# A Minibinder Interface with a RelE/ParE Family Toxin

## The starting design

The starting design was an 81-residue helical minibinder that laid its third helix against the target, a type II toxin-antitoxin system RelE/ParE family toxin from Sulfurimonadaceae. All structures and binding effects described here were predicted by computation, and none was measured.

Target sequence: MKVNFSHDSKEFIFKLKSHISNDNPSRAKSYTIKLVSRIRNMLQHPYIGKENATFGDENIREIILDGMKIIYKIYPNSVGIVMIYKYIDVDESNIEIEQ

Starting binder sequence: SLNDLTLEELVALFKEFAKEEILKSKEEAAEKGDPEKIEDKLDVKIDDAAKDIAKEYPKLSKADVFMELIYAYLDALEELQ

Here is the predicted structure of the unmutated complex.
């Protein structure tokens, strides 16, 4: 199962790495690589996430990992990560999802 | 030169360098007798490679290039298990 990151989710990951690097560059690299690995591995079973209530589509799901919410869409042969954000700070009504 | 290679070819070249570094790290760990810490080295120069590729492909964001290199590194680790 291929896992694709949206541009916004890639930007989030890159900004997260940059933020941690201000304190500990080695930890930033290690954590970021492990984070991407964990996301790819969890989404090999894409229906383990719960349906995202905002969108009302059983193929749009969410998981929570390390205080982050990951919103993704299930396609026939892949998973597309739409957005990653801090669990409590984002208004989901403004998120657009590619069909 | 790097100007003659596609992004896919550059990422594949990076993946092969990553495999070589992973194998070196495993051999060094085995020689030192540290079996529990025989994990692949995470200190592949992803940031340096991303910076070089971003110069050749200025239309690509640094985040896009960074993610491609992370994927290549993770694939290299998986292939060498």

Near the beginning of helix 3, the binder's Lys62, Ala63 and Phe66 gathered around target Phe14. Binder Met67 lay against target Phe5, Lys10, Ile13 and Val36. Further along, the binder's Ile70, Tyr73 and Leu74 covered the surface around target Ile33 and Val36, while binder Tyr71 rested on target Phe5 and Arg40 and hydrogen-bonded to the backbone of target Val3. Salt bridges bordered this largely nonpolar strip, joining binder Asp64 to target Lys10, binder Asp75 to target Arg40, and binder Asp47, on helix 2, to target Lys17.

## Around the central nonpolar strip

The first change was L42F, after which predicted binding was on par with that of the starting design. Position 42 lay on binder helix 2, where neither leucine nor phenylalanine kept up a contact with the target. The larger ring apparently added nothing to the interface, and the starting sequence remained the working design.

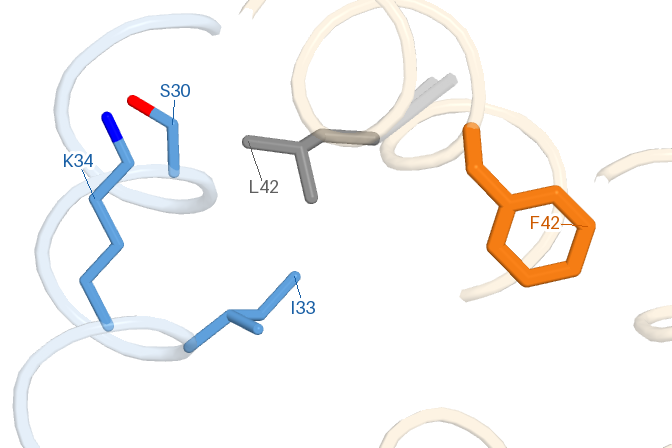
L42F near target Ser30, Ile33 and Lys34, with the old side chain in gray, the new one in orange and the target's residues in blue. Only one of the repeated predictions is pictured each time, with dashes for its possible hydrogen bonds; a bond that most other predictions lack is treated as absent in the text.

The complex formed with the binder bearing I70W was likely looser than with the working design. Binder Ile70 had sat against target Ile33 and Val36, in the middle of the strip. The variant could not be placed reliably on the target, but a plausible reading was that tryptophan, although hydrophobic, was too bulky for a space that suited isoleucine.

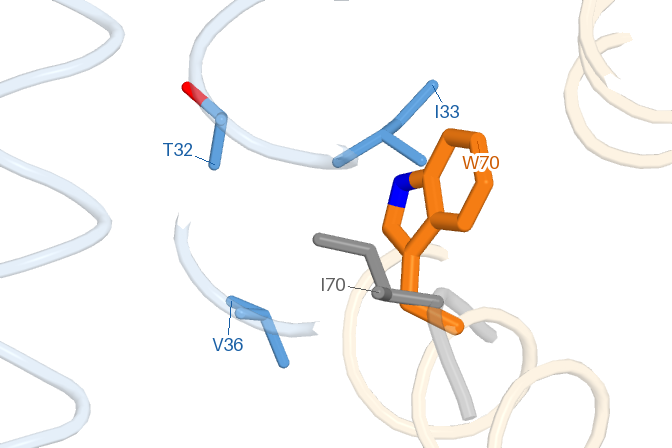
I70W beside target Thr32, Ile33 and Val36.

## The beginning of helix 3

D64S/F66E/M67I was predicted to be unfavorable for binding. Serine removed the charge that had paired with target Lys10, and glutamate replaced a ring that had lain against target Phe14, Lys17 and Thr32. Isoleucine put a shorter, branched side chain where flexible methionine had reached target Phe5 and Ile13. No dependable arrangement of the complex emerged, and the loss could not be assigned to any one change.

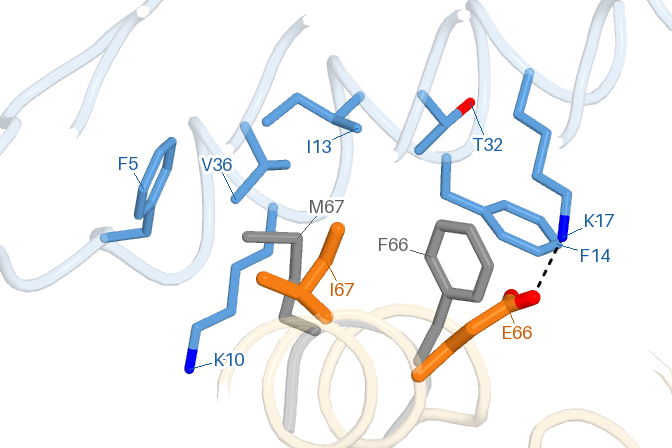
M67I and F66E among target Phe5, Lys10, Ile13, Phe14, Lys17, Thr32 and Val36.

S61G/K62M/A63M likely disfavored complex formation. Binder Ser61, in the loop before helix 3, had only grazed target His7 and Glu11. Binder Lys62 had leaned on target Phe14, and binder Ala63 had fitted against target Lys10, Glu11 and Phe14. Methionine may have crowded the alanine's site, or glycine may have loosened the loop, but the variant's placement was too uncertain to tell.

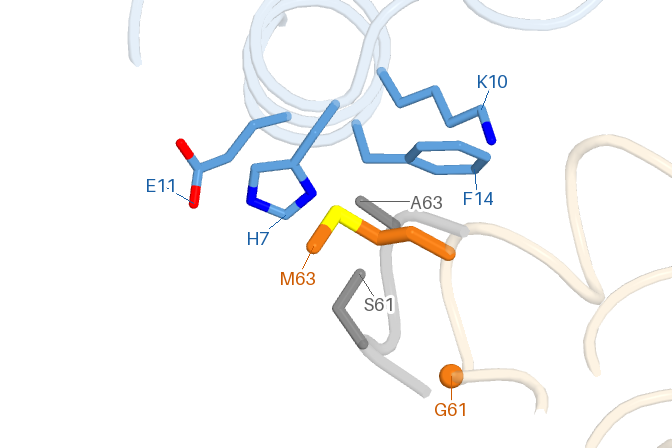
A63M and S61G with target His7, Lys10, Glu11 and Phe14.

The K62E variant outperformed the working design in predicted binding. Binder Glu62 lay against target Phe14 as the lysine had, while binder Ala63 lost its contact with target Lys10. No new salt bridge accounted for the gain, though the charge reversal may have suited a target face rich in lysine. K62E was carried forward.

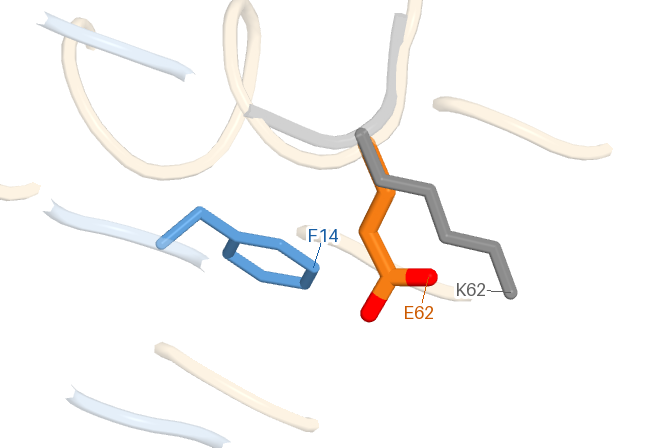
K62E next to target Phe14.

## Along helix 3 and its charged borders

After Y71R, predicted binding was far worse than that of the working design. Binder Tyr71 had rested on target Phe5 and Arg40, and the arginine variant found no well-defined position on the target. Repulsion between the new positive charge and target Arg40 was a reasonable explanation.

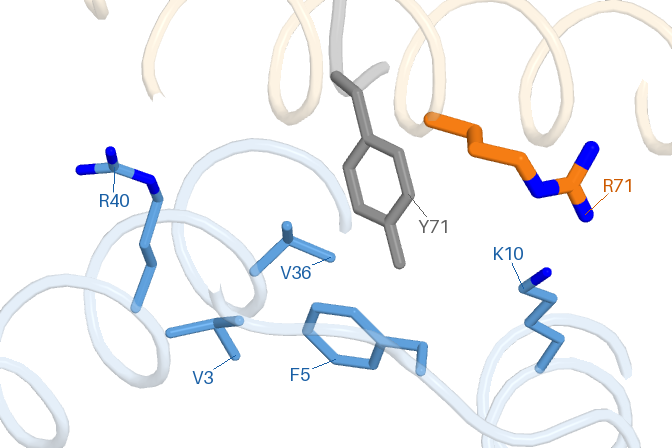
Y71R with target Val3, Phe5, Lys10, Val36 and Arg40.

With A63M/Y71N/L74S, the complex was likely much looser than with the working design. Methionine added bulk where binder Ala63 had met target Glu11 and Phe14. Small polar side chains replaced binder Tyr71 and Leu74, which together had covered target Phe5, Val36, Ser37 and Arg40. Crowding at one end and lost packing at the other could both have contributed, although there was no trustworthy model of the new contacts.

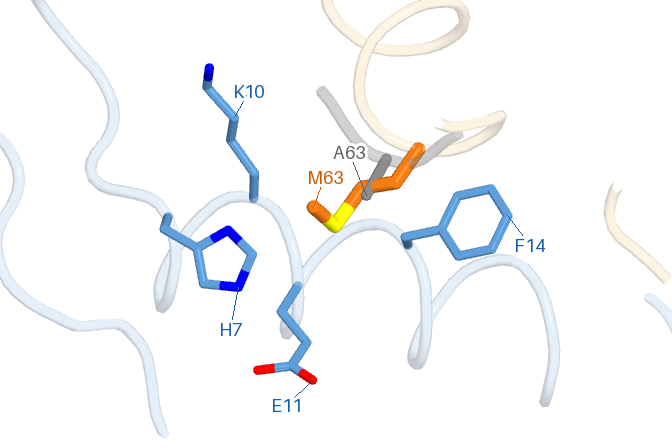
A63M facing target His7, Lys10, Glu11 and Phe14.

The computed effect of D47P on binding was unfavorable. In the working design, binder Asp47 formed salt bridges with target Lys17 and Lys29. Proline removed that charge and, lacking a backbone amide hydrogen, may also have disturbed helix 2. How the variant sat on the target remained unresolved.

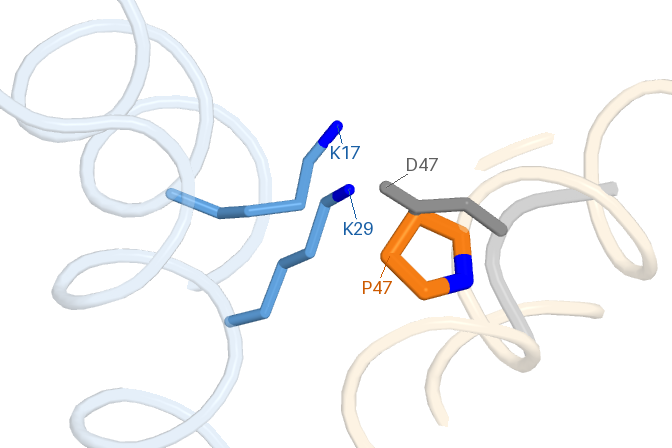
D47P opposite target Lys17 and Lys29.

D64L likely hindered complex formation. Binder Asp64 had made a hydrogen bond to target His7 and a salt bridge to target Lys10, whereas leucine only brushed the lysine. This polar edge seemed to offer a hydrophobic side chain little in exchange for the lost interactions.

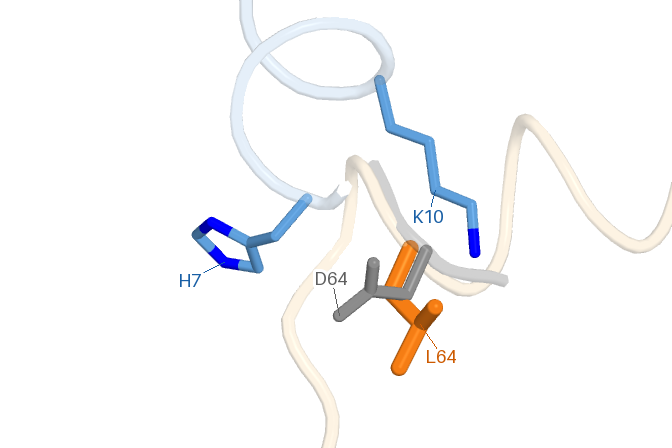
D64L beside target His7 and Lys10.

The E78L variant's modelled binding paralleled that of the working design. Binder Glu78, near the end of helix 3, had made only glancing contact with target Arg40 and Asn41, and leucine made no lasting contact at all. Binder Asp47 gained some packing against target Lys17 without evident benefit, and the change was not kept.

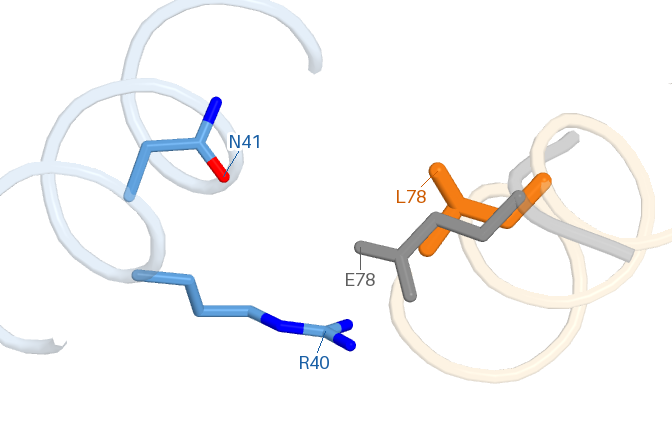
E78L near target Arg40 and Asn41.

Binding after D47Q/A63N/E78D was predicted to be worse than that of the working design. Binder Gln47 gave up the salt bridges to target Lys17 and Lys29 and scarcely reached the former. Binder Asn63 retained contact with target Phe14 but not Glu11, and binder Asp64 lost its hydrogen bond to target His7. A new salt bridge from binder Asp78 to target Arg40 apparently did not offset these losses.

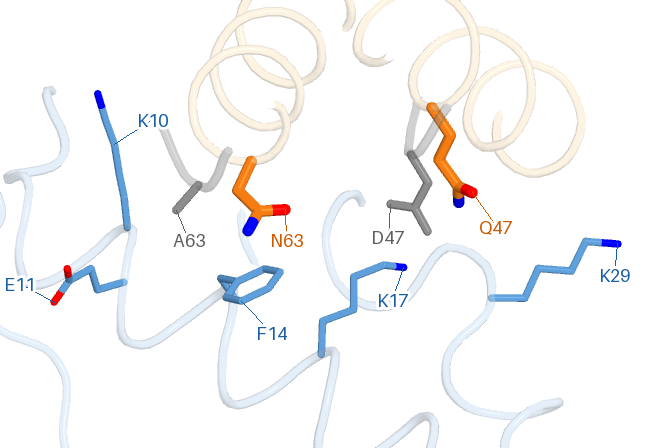
A63N and D47Q with target Lys10, Glu11, Phe14, Lys17 and Lys29.

## The C-terminal half of helix 3

The binder bearing Y71E likely formed a tighter complex than the working design did. Binder Glu71 still lay against target Phe5, and its backbone accepted a hydrogen bond from target Arg40. An aromatic ring was therefore dispensable here. Taken with the arginine result, this suggested that charge mattered, with glutamate complementing target Arg40 while its methylene groups supplied some packing. Y71E joined K62E in the working design.

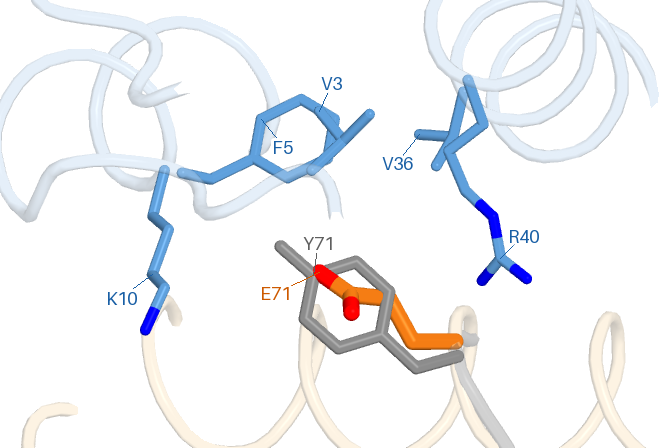
Y71E with target Val3, Phe5, Lys10, Val36 and Arg40.

L74N was predicted to be strongly unfavorable. Binder Leu74 had nestled against target Val36, Ser37 and Arg40. Asparagine kept only the serine contact and added a hydrogen bond to the backbone of target Ile33. Because the two side chains are similar in size, the result pointed to a need for nonpolar surface that a hydrogen bond could not meet.

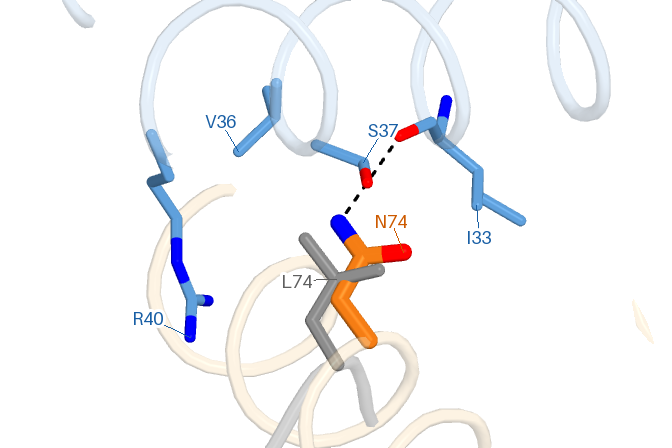
L74N against target Ile33, Val36, Ser37 and Arg40.

L77K likely favored complex formation. Neither leucine nor lysine at this helix 3 position held a steady contact with the target, so the contacts did not explain the gain. Lysine may simply have suited a solvent-facing site better. The working design now carried K62E/Y71E/L77K.

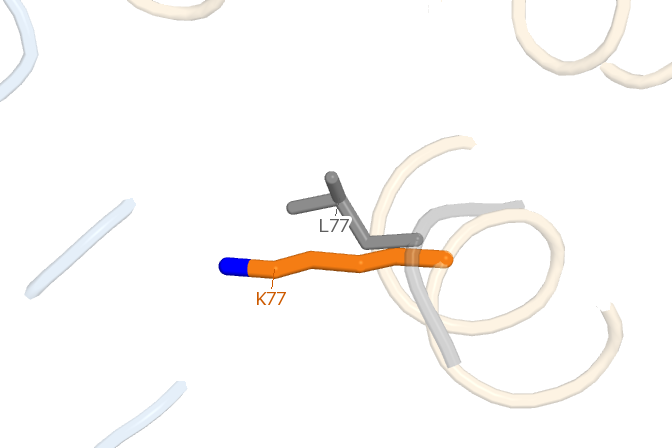
L77K, with no target residue close enough to be drawn.

## Helix 2 and the target's lysines

In predicted binding, the D47F variant fell far short of the working design. Binder Phe47 lay against target Lys17 and Lys29, but the aspartate's salt bridge to Lys17 was gone. Elsewhere, binder Ser61 lost a hydrogen bond to target Glu11 and binder Glu71 came away from target Phe5, although binder Asp64 regained its salt bridge to target Lys10. Covering target Lys17 while taking away an acidic partner may have been costly.

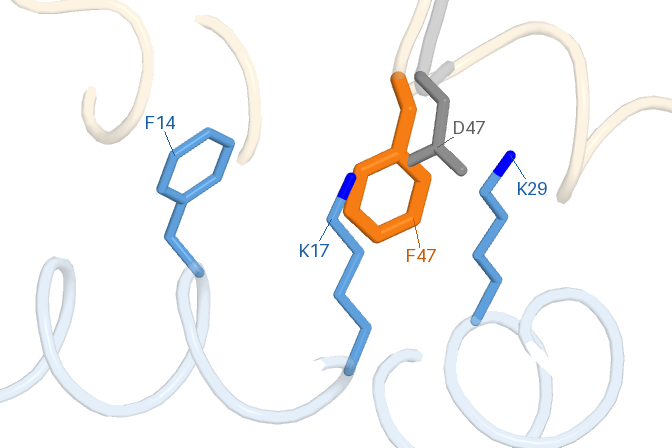
D47F with target Phe14, Lys17 and Lys29.

After D43M/M67F/I70L, computed binding was worse than that of the working design. Binder Met43 exchanged a salt bridge with target Lys17 for packing against target Lys29 and Ile33. Binder Phe67 met the same residues as the methionine had, while binder Leu70 kept target Val36 but lost Thr32 and Ile33. Binder Glu39 gained contact with target Ile33, and binder Glu71 lost target Phe5. The missing charge pair and thinner central packing were both plausible causes, but neither was isolated.

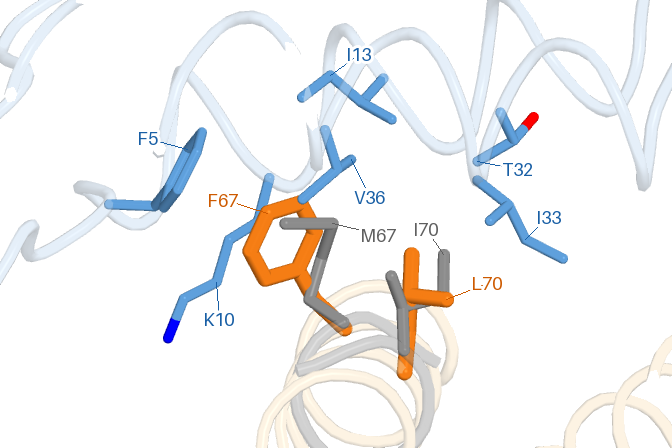
M67F and I70L among target Phe5, Lys10, Ile13, Thr32, Ile33 and Val36.

The complex with the D43H binder was likely far looser than with the working design. Histidine, being mostly neutral, would be a poor substitute for binder Asp43 in its salt bridge with target Lys17. The variant had no reliable placement, so the value of an acid at this position remained an inference.

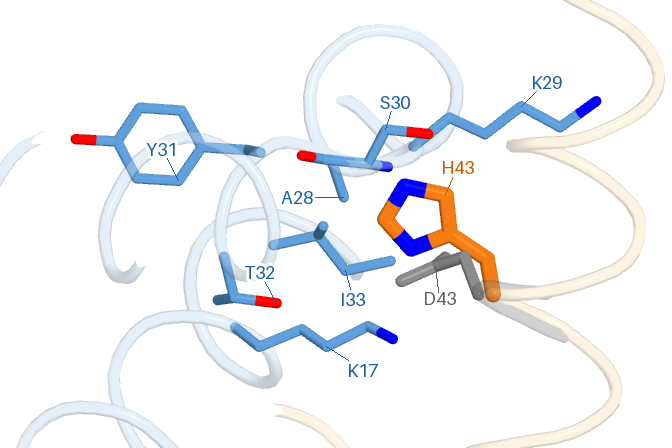
D43H, with the variant laid onto the earlier design's pose, near target Lys17, Ala28, Lys29, Ser30, Tyr31, Thr32 and Ile33.

L13A/D47F/K51E was predicted to be favorable for binding and was carried forward. Binder Phe47 gave up the aspartate's salt bridge and spread across target Lys17, Lys29, Thr32 and Ile33. Binder Glu51 formed a salt bridge with target Lys17, where the original lysine had made no stable contact. Position 13, on binder helix 1, stayed out of the interface. Nearby, binder Asp40 and Asp43 paired with target Lys34, and binder Val44 met target Ser26. In exchange, binder Phe66 lost target Lys17 and Thr32, and binder Ser61 lost its hydrogen bond to target Glu11.

Since D47F alone had been strongly unfavorable in the predictions, the accompanying changes made the difference. Binder Glu51 plausibly took over the pairing with target Lys17 and left the ring free to pack, although its contribution was not separated from that of L13A.

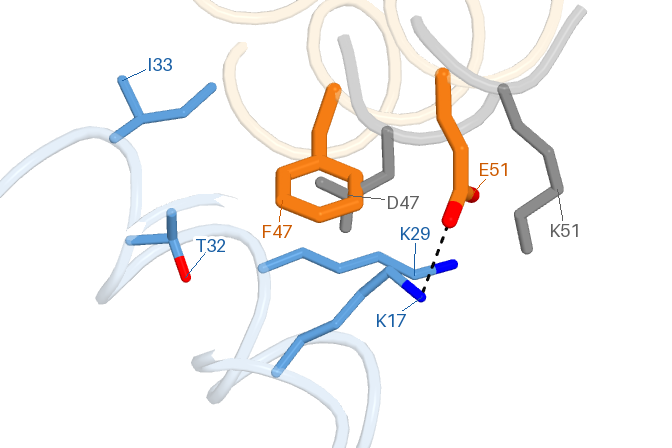
D47F and K51E, with the old binder laid onto the new pose, beside target Lys17, Lys29, Thr32 and Ile33.

## The interface as a whole

The best design overall carried L13A/D47F/K51E/K62E/Y71E/L77K. Its predicted binding was far better than that of the starting design, and its interface was modelled with confidence.

Final binder sequence: SLNDLTLEELVAAFKEFAKEEILKSKEEAAEKGDPEKIEDKLDVKIFDAAEDIAKEYPKLSEADVFMELIEAYLDAKEELQ

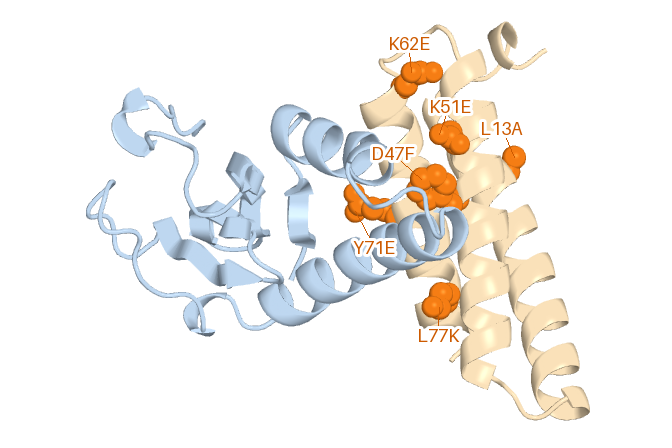
The whole final complex, with the target in pale blue, the binder in pale orange and the side chains that differ from the start as orange spheres.

Against this target, the predictions favored a closely fitted nonpolar strip on binder helix 3. A small Ala63 and an aromatic Phe66 met target Phe14, a flexible Met67 reached target Phe5 and Ile13, and the binder's Ile70, Tyr73 and Leu74 covered the region of target Ile33 and Val36. Binder Phe47 extended this surface onto helix 2, but was favored only in the design that also supplied a new acidic partner for target Lys17.

Around that strip, the predictions favored acids facing the target's basic residues. In the final model, binder Asp64 paired with target Lys10, binder Glu51 with target Lys17, binder Asp48 with target Lys29, binder Asp40 and Asp43 with target Lys34, and binder Glu71, Asp75 and Glu78 with target Arg40. Glutamate at binder position 62 and lysine at 77 were also preferred, for less evident reasons. The predictions argued against tryptophan at binder position 70, a positive charge at 71, a small polar residue at 74, proline at 47, and removing the acid at 43, 47 or 64 without giving its target lysine another partner.